A negatively charged aspartate sits among methionines and valines on a helical face of our target, a hemerythrin-like domain-containing protein from Micromonosporaceae.

The target sequence: MEAFQTIVSPDIVDVLRAEHLRIRQLCDDVRDQKRGALAALRHAVHLHQLGESAVAHPAVRNSGPAGDAIARACQAQGAELERTVTELERRGFDDGLAAVNRALLDHVTRQERDEFPLLRRHVSTQRLHMMSGTMHDVRVMAG

The starting binder, a 63-residue minibinder: MLSAEEIAELIEAYYVIKENDPDLSDEELFIRIVESVAHIYDLEKTPAGRRFLRRLLEEMRRR

Structure prediction before any mutation:
């Protein structure tokens, strides 16, 4: 008898991790001077930061004092990432892209090490899936 | 202007209210959301806030 699998929507951590991979690819596309890559990177980083601010950081902040500190650090790093992408052309391509890559590494490392595990420890599985839907709807309303 | 977090709070209020009372009219939903969340932000007290809330309800209903 064949095993049936229910299709389960990705939870908020799955979605945000996938966005990290896509943003890294877009940074590589910018490095390789692919047409439209910078515009796509700016858009992806903007939506990523918007979504994190909508659902992820508040949930982590509400888990307690340690979570508050983690969420504030990740929020600051996400804002810095967006600033480096915005300033990339003004700073010059080599220095601008190096700044973006450094900000991306710092942000992704902190989130995946500290913020995402805390989300999965303190937020129910059902709510993690609801948060991914909420984030989508925020992006529709504000994106 | 609502922050991303504030917009998320409105959307989640919509989901909770609809789950508990799935047959509510749009006007009843509007009132319930205002009572639960938008009161905190004084959303219903400005024309812009009321327009945003109605746009939210329209968009969520289309889904």

That aspartate is the target's D137, and the binder approaches its surroundings with helices 1 and 3. Every structure and every effect on binding here comes from computation, not experiment. Each design makes swaps in the incumbent, the best binder so far, and is compared with it.

## Design 1: E5D and E59L

Is predicted binding tighter or looser after E5D and E59L?

Result: Much looser. On helix 1, E5 touches the target's P58 and forms a salt bridge with its R61; the shorter aspartate meets only target A54. On helix 3, L59 keeps the contacts with target V140 and M141. The lost bridge may matter, but the swaps are not tested separately.

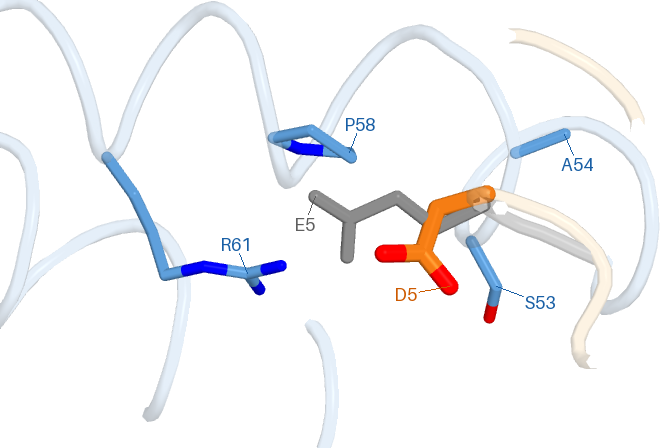
E5D beside target S53, A54, P58 and R61, with the old side chain gray, the new one orange and target residues blue. The close-ups each come from a single predicted structure, whose polar contacts are dashed; the text counts only contacts that most of the models share.

## Design 2: A4M and E12T

What do A4M and E12T do to predicted binding?

Result: They weaken it greatly. In the incumbent, A4 nestles against target L50, S53 and A54, while E12 pairs with target R127 and touches T134. The variant cannot be placed reliably, so its contacts are unknown.

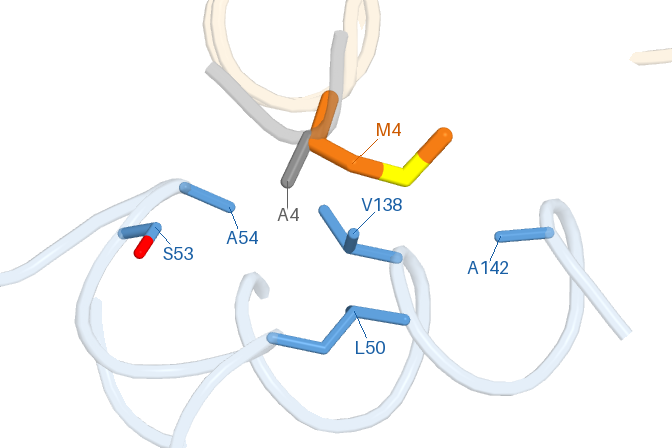
A4M near target L50, S53, A54, V138 and A142.

## Design 3: L56V and R63Q

Following L56V and R63Q, how does the binder compare with the incumbent?

Result: It is predicted to bind far worse. V56 still touches target M141. The terminal R63, however, hydrogen-bonds to target H136 and forms a salt bridge with D137, whereas neutral glutamine only grazes them. Losing that charge pair is a plausible cause.

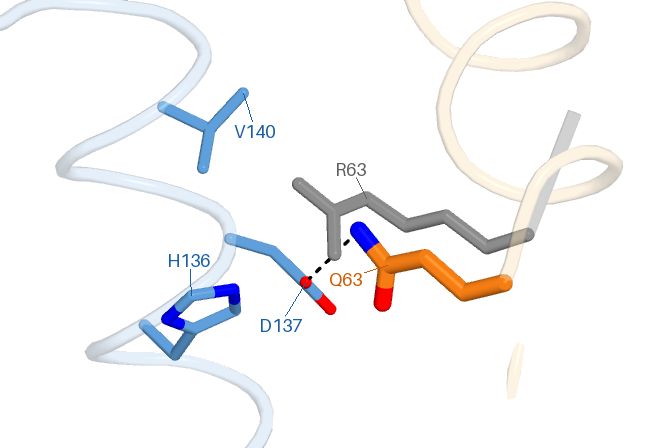
R63Q near target H136, D137 and V140.

## Design 4: L56Y

Does L56Y weaken or strengthen predicted binding?

Result: It strengthens it, and this design becomes the incumbent. Tyrosine keeps leucine's contact with target M141, and also rests against D137 and hydrogen-bonds to it. A ring tipped with a hydroxyl seems well suited to a spot where a greasy side chain neighbors a carboxylate. The gain comes despite some lost contacts at binder A4, E59 and M60.

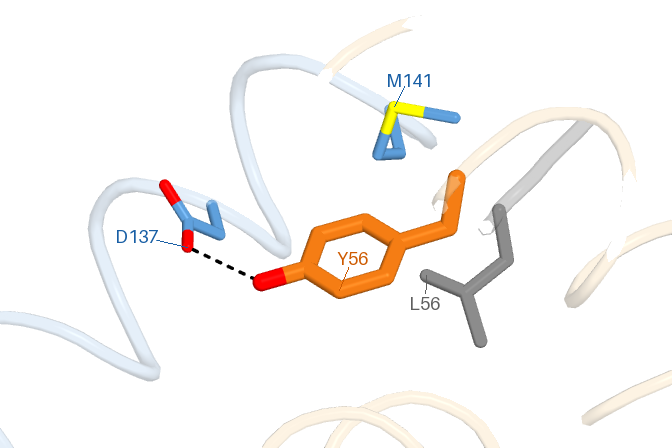
L56Y beside target D137 and M141.

## Design 5: A4G and I7R

Should we expect the variant with A4G and I7R to be a downgrade?

Result: Yes, a large predicted downgrade. A4 lies against target S53 and A54, and I7 against V138; the variant has no trustworthy placement. Glycine can loosen a helix and arginine brings charge toward a nonpolar surface, so either could be responsible.

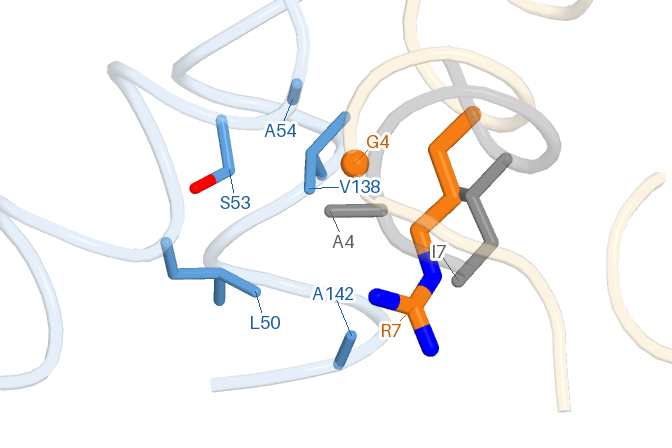
I7R and A4G laid onto the earlier design's pose, near target L50, S53, A54, V138 and A142.

## Design 6: E12A

Tighter or looser after E12A?

Result: Far looser, by prediction, with no dependable pose. Glutamate forms a salt bridge with target R127 and touches M130 and T134. Alanine has neither the charge nor the reach, which suggests that this position needs a side chain able to engage that patch.

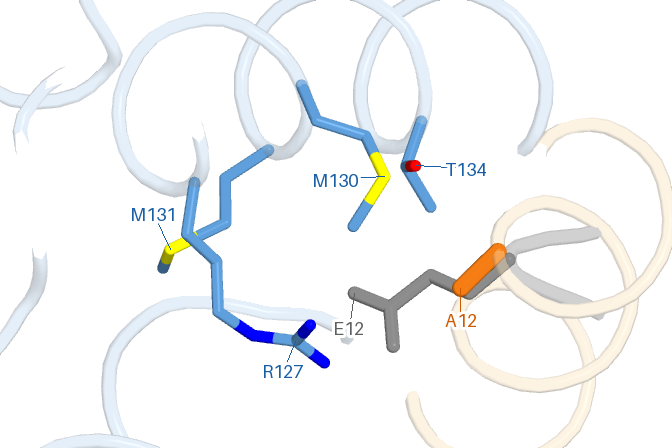
E12A laid onto the earlier design's pose, near target R127, M130, M131 and T134.

## Design 7: F52Y and E59S

What do F52Y and E59S do to modelled binding?

Result: They weaken it sharply. F52 and E59, on helix 3, both lean on target M141. Y52 only brushes it, and little S59 makes no lasting contact with the target. Leaving this methionine less covered probably hurts.

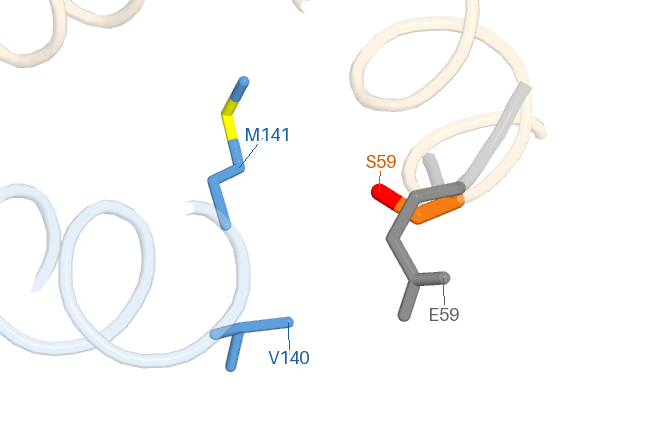
E59S near target V140 and M141.

## Design 8: I7Q and E59Y

With I7Q and E59Y, how does the binder measure up to the incumbent?

Result: It is predicted to bind better, and both swaps carry forward. Q7 has only a glancing contact with target V138, where isoleucine sat firmly. Y59 covers target V140 as well as the M141 that glutamate touched. A broad ring on nonpolar side chains is the likelier source of the gain, though neither swap is isolated.

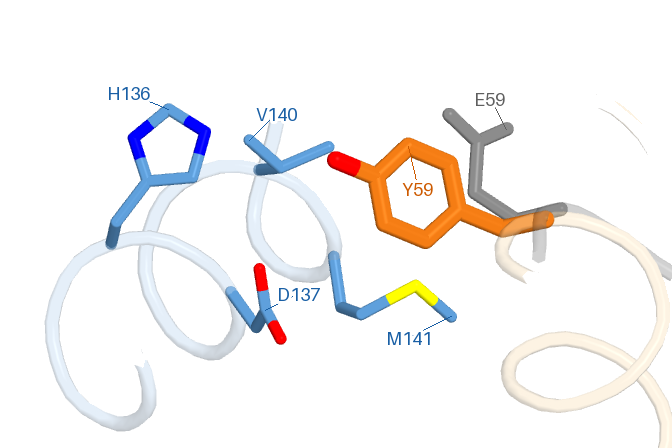
E59Y near target H136, D137, V140 and M141.

## Design 9: A8P and Y59W

Do A8P and Y59W weaken or strengthen binding?

Result: They weaken predicted binding severely. A8 contacts target A54, and Y59 contacts V140 and M141; where their replacements sit is uncertain. Proline tends to disrupt a helix, so we cannot conclude that tryptophan is at fault.

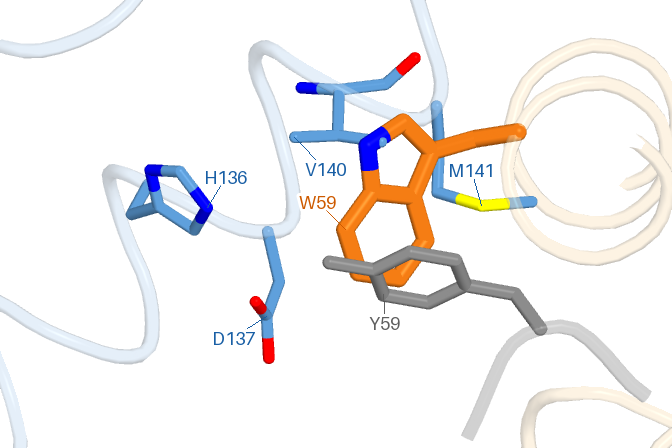
Y59W laid onto the earlier design's pose, near target H136, D137, V140 and M141.

## Design 10: R55Y and Y56F

Is the variant with R55Y and Y56F a step down?

Result: Yes, a steep one in the prediction. Both new rings touch target M141, as the old residues did. But F56 lacks the hydroxyl and loses both the hydrogen bond and the packing with target D137. Binder Y59 picks up a hydrogen bond to D137, apparently without making up the loss.

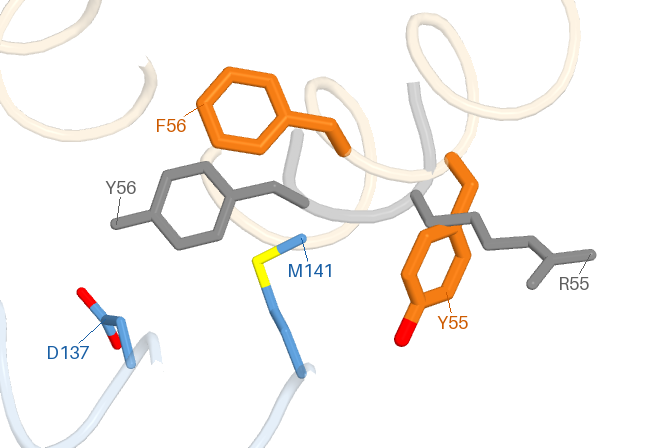
Y56F and R55Y beside target D137 and M141.

## Design 11: A4F and E5L

Is computed binding tighter or looser after A4F and E5L?

Result: Neither, really, so the incumbent stays. F4 keeps target L50, leaves A54, and reaches V138 and A142. L5 keeps target P58 but gives up the salt bridge with R61. New packing may offset the lost charge pair; in this combination, at least, the bridge is dispensable.

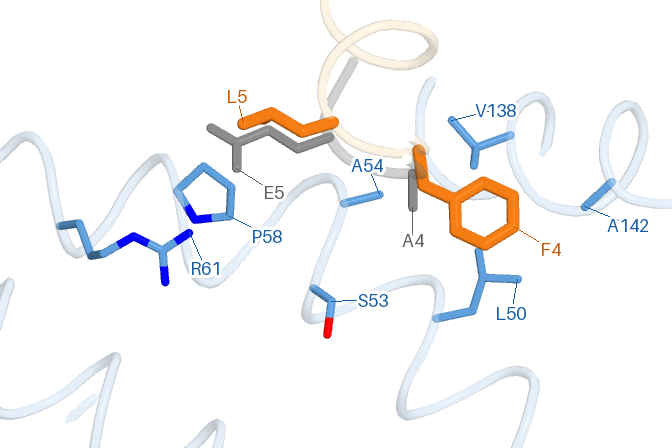
A4F and E5L among target L50, S53, A54, P58, R61, V138 and A142.

## Design 12: S36A and Y56F

What happens to predicted binding with S36A and Y56F?

Result: It weakens greatly. Position 36, on helix 2, has no persistent target contact either way. F56 again keeps target M141 and loses D137, and Y59 again steps in. Seeing the same loss alongside a different second swap points strongly to the Y56 hydroxyl.

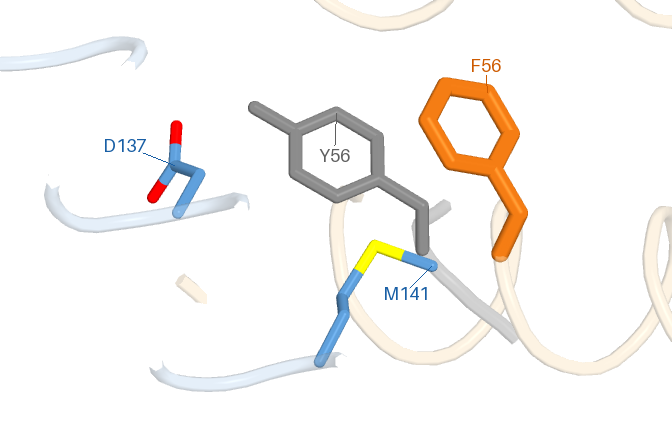
Y56F beside target D137 and M141.

## Design 13: E5H and Y15N

How does the binder compare with the incumbent following E5H and Y15N?

Result: It is expected to bind far worse. E5 engages target P58 and R61, while Y15 lies on target M130 and hydrogen-bonds to D137. The variant's placement is unreliable. Histidine drops the negative charge and asparagine lacks tyrosine's reach, and either change could contribute.

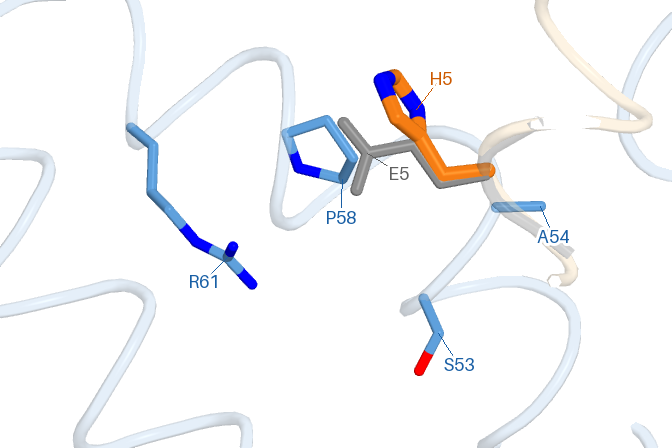
E5H near target S53, A54, P58 and R61.

## Design 14: E5A and E12R

Do E5A and E12R weaken or strengthen modelled binding?

Result: They weaken it greatly, and no convincing pose emerges. The swaps remove the glutamates that pair with target R61 and R127. R12 would also put a positive charge near R127, so repulsion may add to the loss.

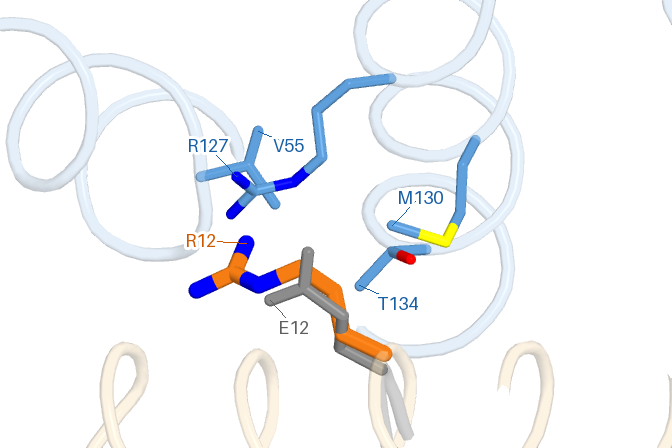
E12R laid onto the earlier design's pose, near target V55, R127, M130 and T134.

## Design 15: L10I and E12F

Should the variant with L10I and E12F count as a downgrade?

Result: No, a predicted upgrade, and both swaps enter the incumbent. Position 10 makes no sustained target contact before or after. F12 gives up the salt bridge but spreads across target V55, R127, M130, M131 and T134, and binder V16 now meets M130. The gain probably comes from the ring filling a largely nonpolar patch. Alanine, it seems, offered neither a charge pair nor enough bulk.

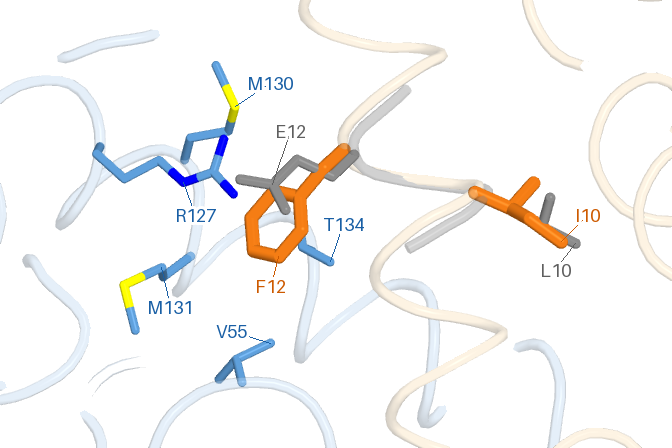
E12F and L10I, with target V55, R127, M130, M131 and T134.

## Design 16: Y15F and Y56R

Tighter or looser after Y15F and Y56R?

Result: Much looser, as predicted binding goes. Both tyrosines hydrogen-bond to target D137, with Y15 also resting on M130 and Y56 on M141. The swaps remove both hydroxyls. Arginine could in principle pair with aspartate, but the variant settles into no reliable pose.

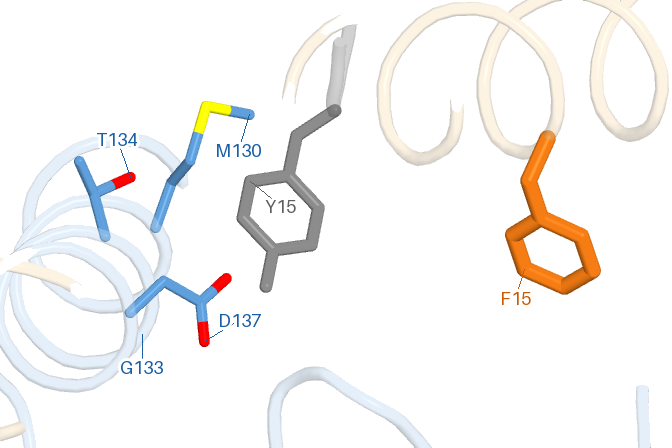
Y15F laid onto the earlier design's pose, near target M130, G133, T134 and D137.

## Design 17: V37L

What does V37L do to predicted binding?

Result: Nothing notable; it holds steady, and the incumbent stays. Neither valine nor leucine at this helix 2 position maintains contact with the target, consistent with the lack of effect.

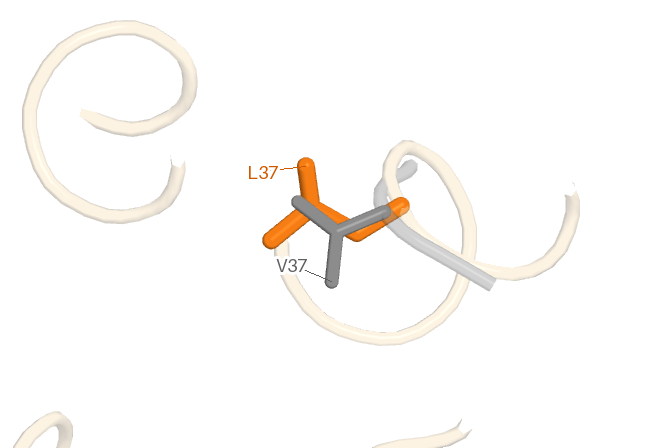
V37L, with no target residue close enough to be drawn.

## Design 18: A8G and Y15R

Following A8G and Y15R, how does the binder compare?

Result: It is predicted to bind far worse than the incumbent. G8 only skims target A54, T134 and V138. R15 gains a salt bridge with target D137, a hydrogen bond to the G133 backbone and contact with T134, but leaves M130. Binder F12 also loses target V55. The new polar contacts apparently cannot repay the lost packing or a more flexible helix.

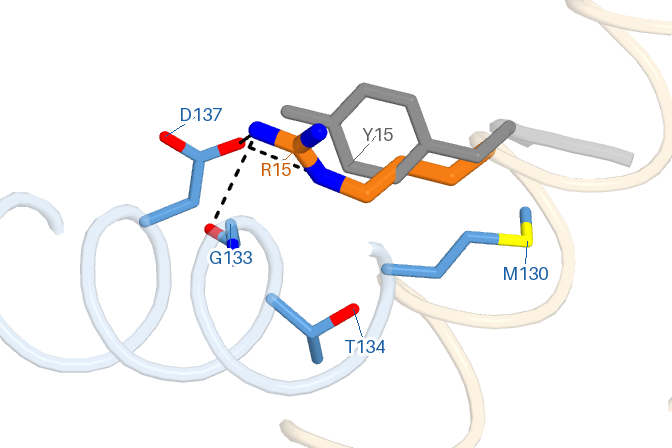
Y15R near target M130, G133, T134 and D137.

## What the target wants

The best overall is design 15, which carries I7Q, L10I, E12F, L56Y and E59Y. It is predicted to bind far better than the starting binder, with a confidently modelled interface.

Its sequence: MLSAEEQAEIIFAYYVIKENDPDLSDEELFIRIVESVAHIYDLEKTPAGRRFLRRYLEYMRRR

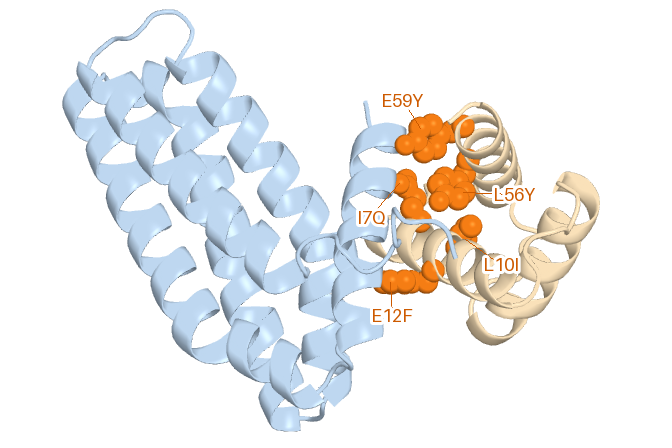
The whole final complex, with the target pale blue, the binder pale orange and side chains that differ from the start as orange spheres.

The predictions favor surrounding target D137 with side chains that both pack and donate hydrogen bonds: tyrosines at binder positions 15 and 56, backed by the positive charge of R63. They also favor broad cover for the nearby methionines. F12 fills the patch around target M130 and M131, while F52, R55, Y56 and Y59 gather around M141.

Along helix 1, I11 lies against target T134, D137 and V138, V16 meets M130, and E19 hydrogen-bonds to Q126. Alanines at binder positions 4 and 8 fit against target A54, and E5 pairs with target R61, although F4 with L5 does about as well in the model.

The clearest things to avoid are trimming position 12 to alanine and removing the hydroxyl at 56. With less certainty, because the swaps come in pairs, the predictions also disfavor replacing Y15 or R63, shrinking position 59, and putting glycine or proline into helix 1.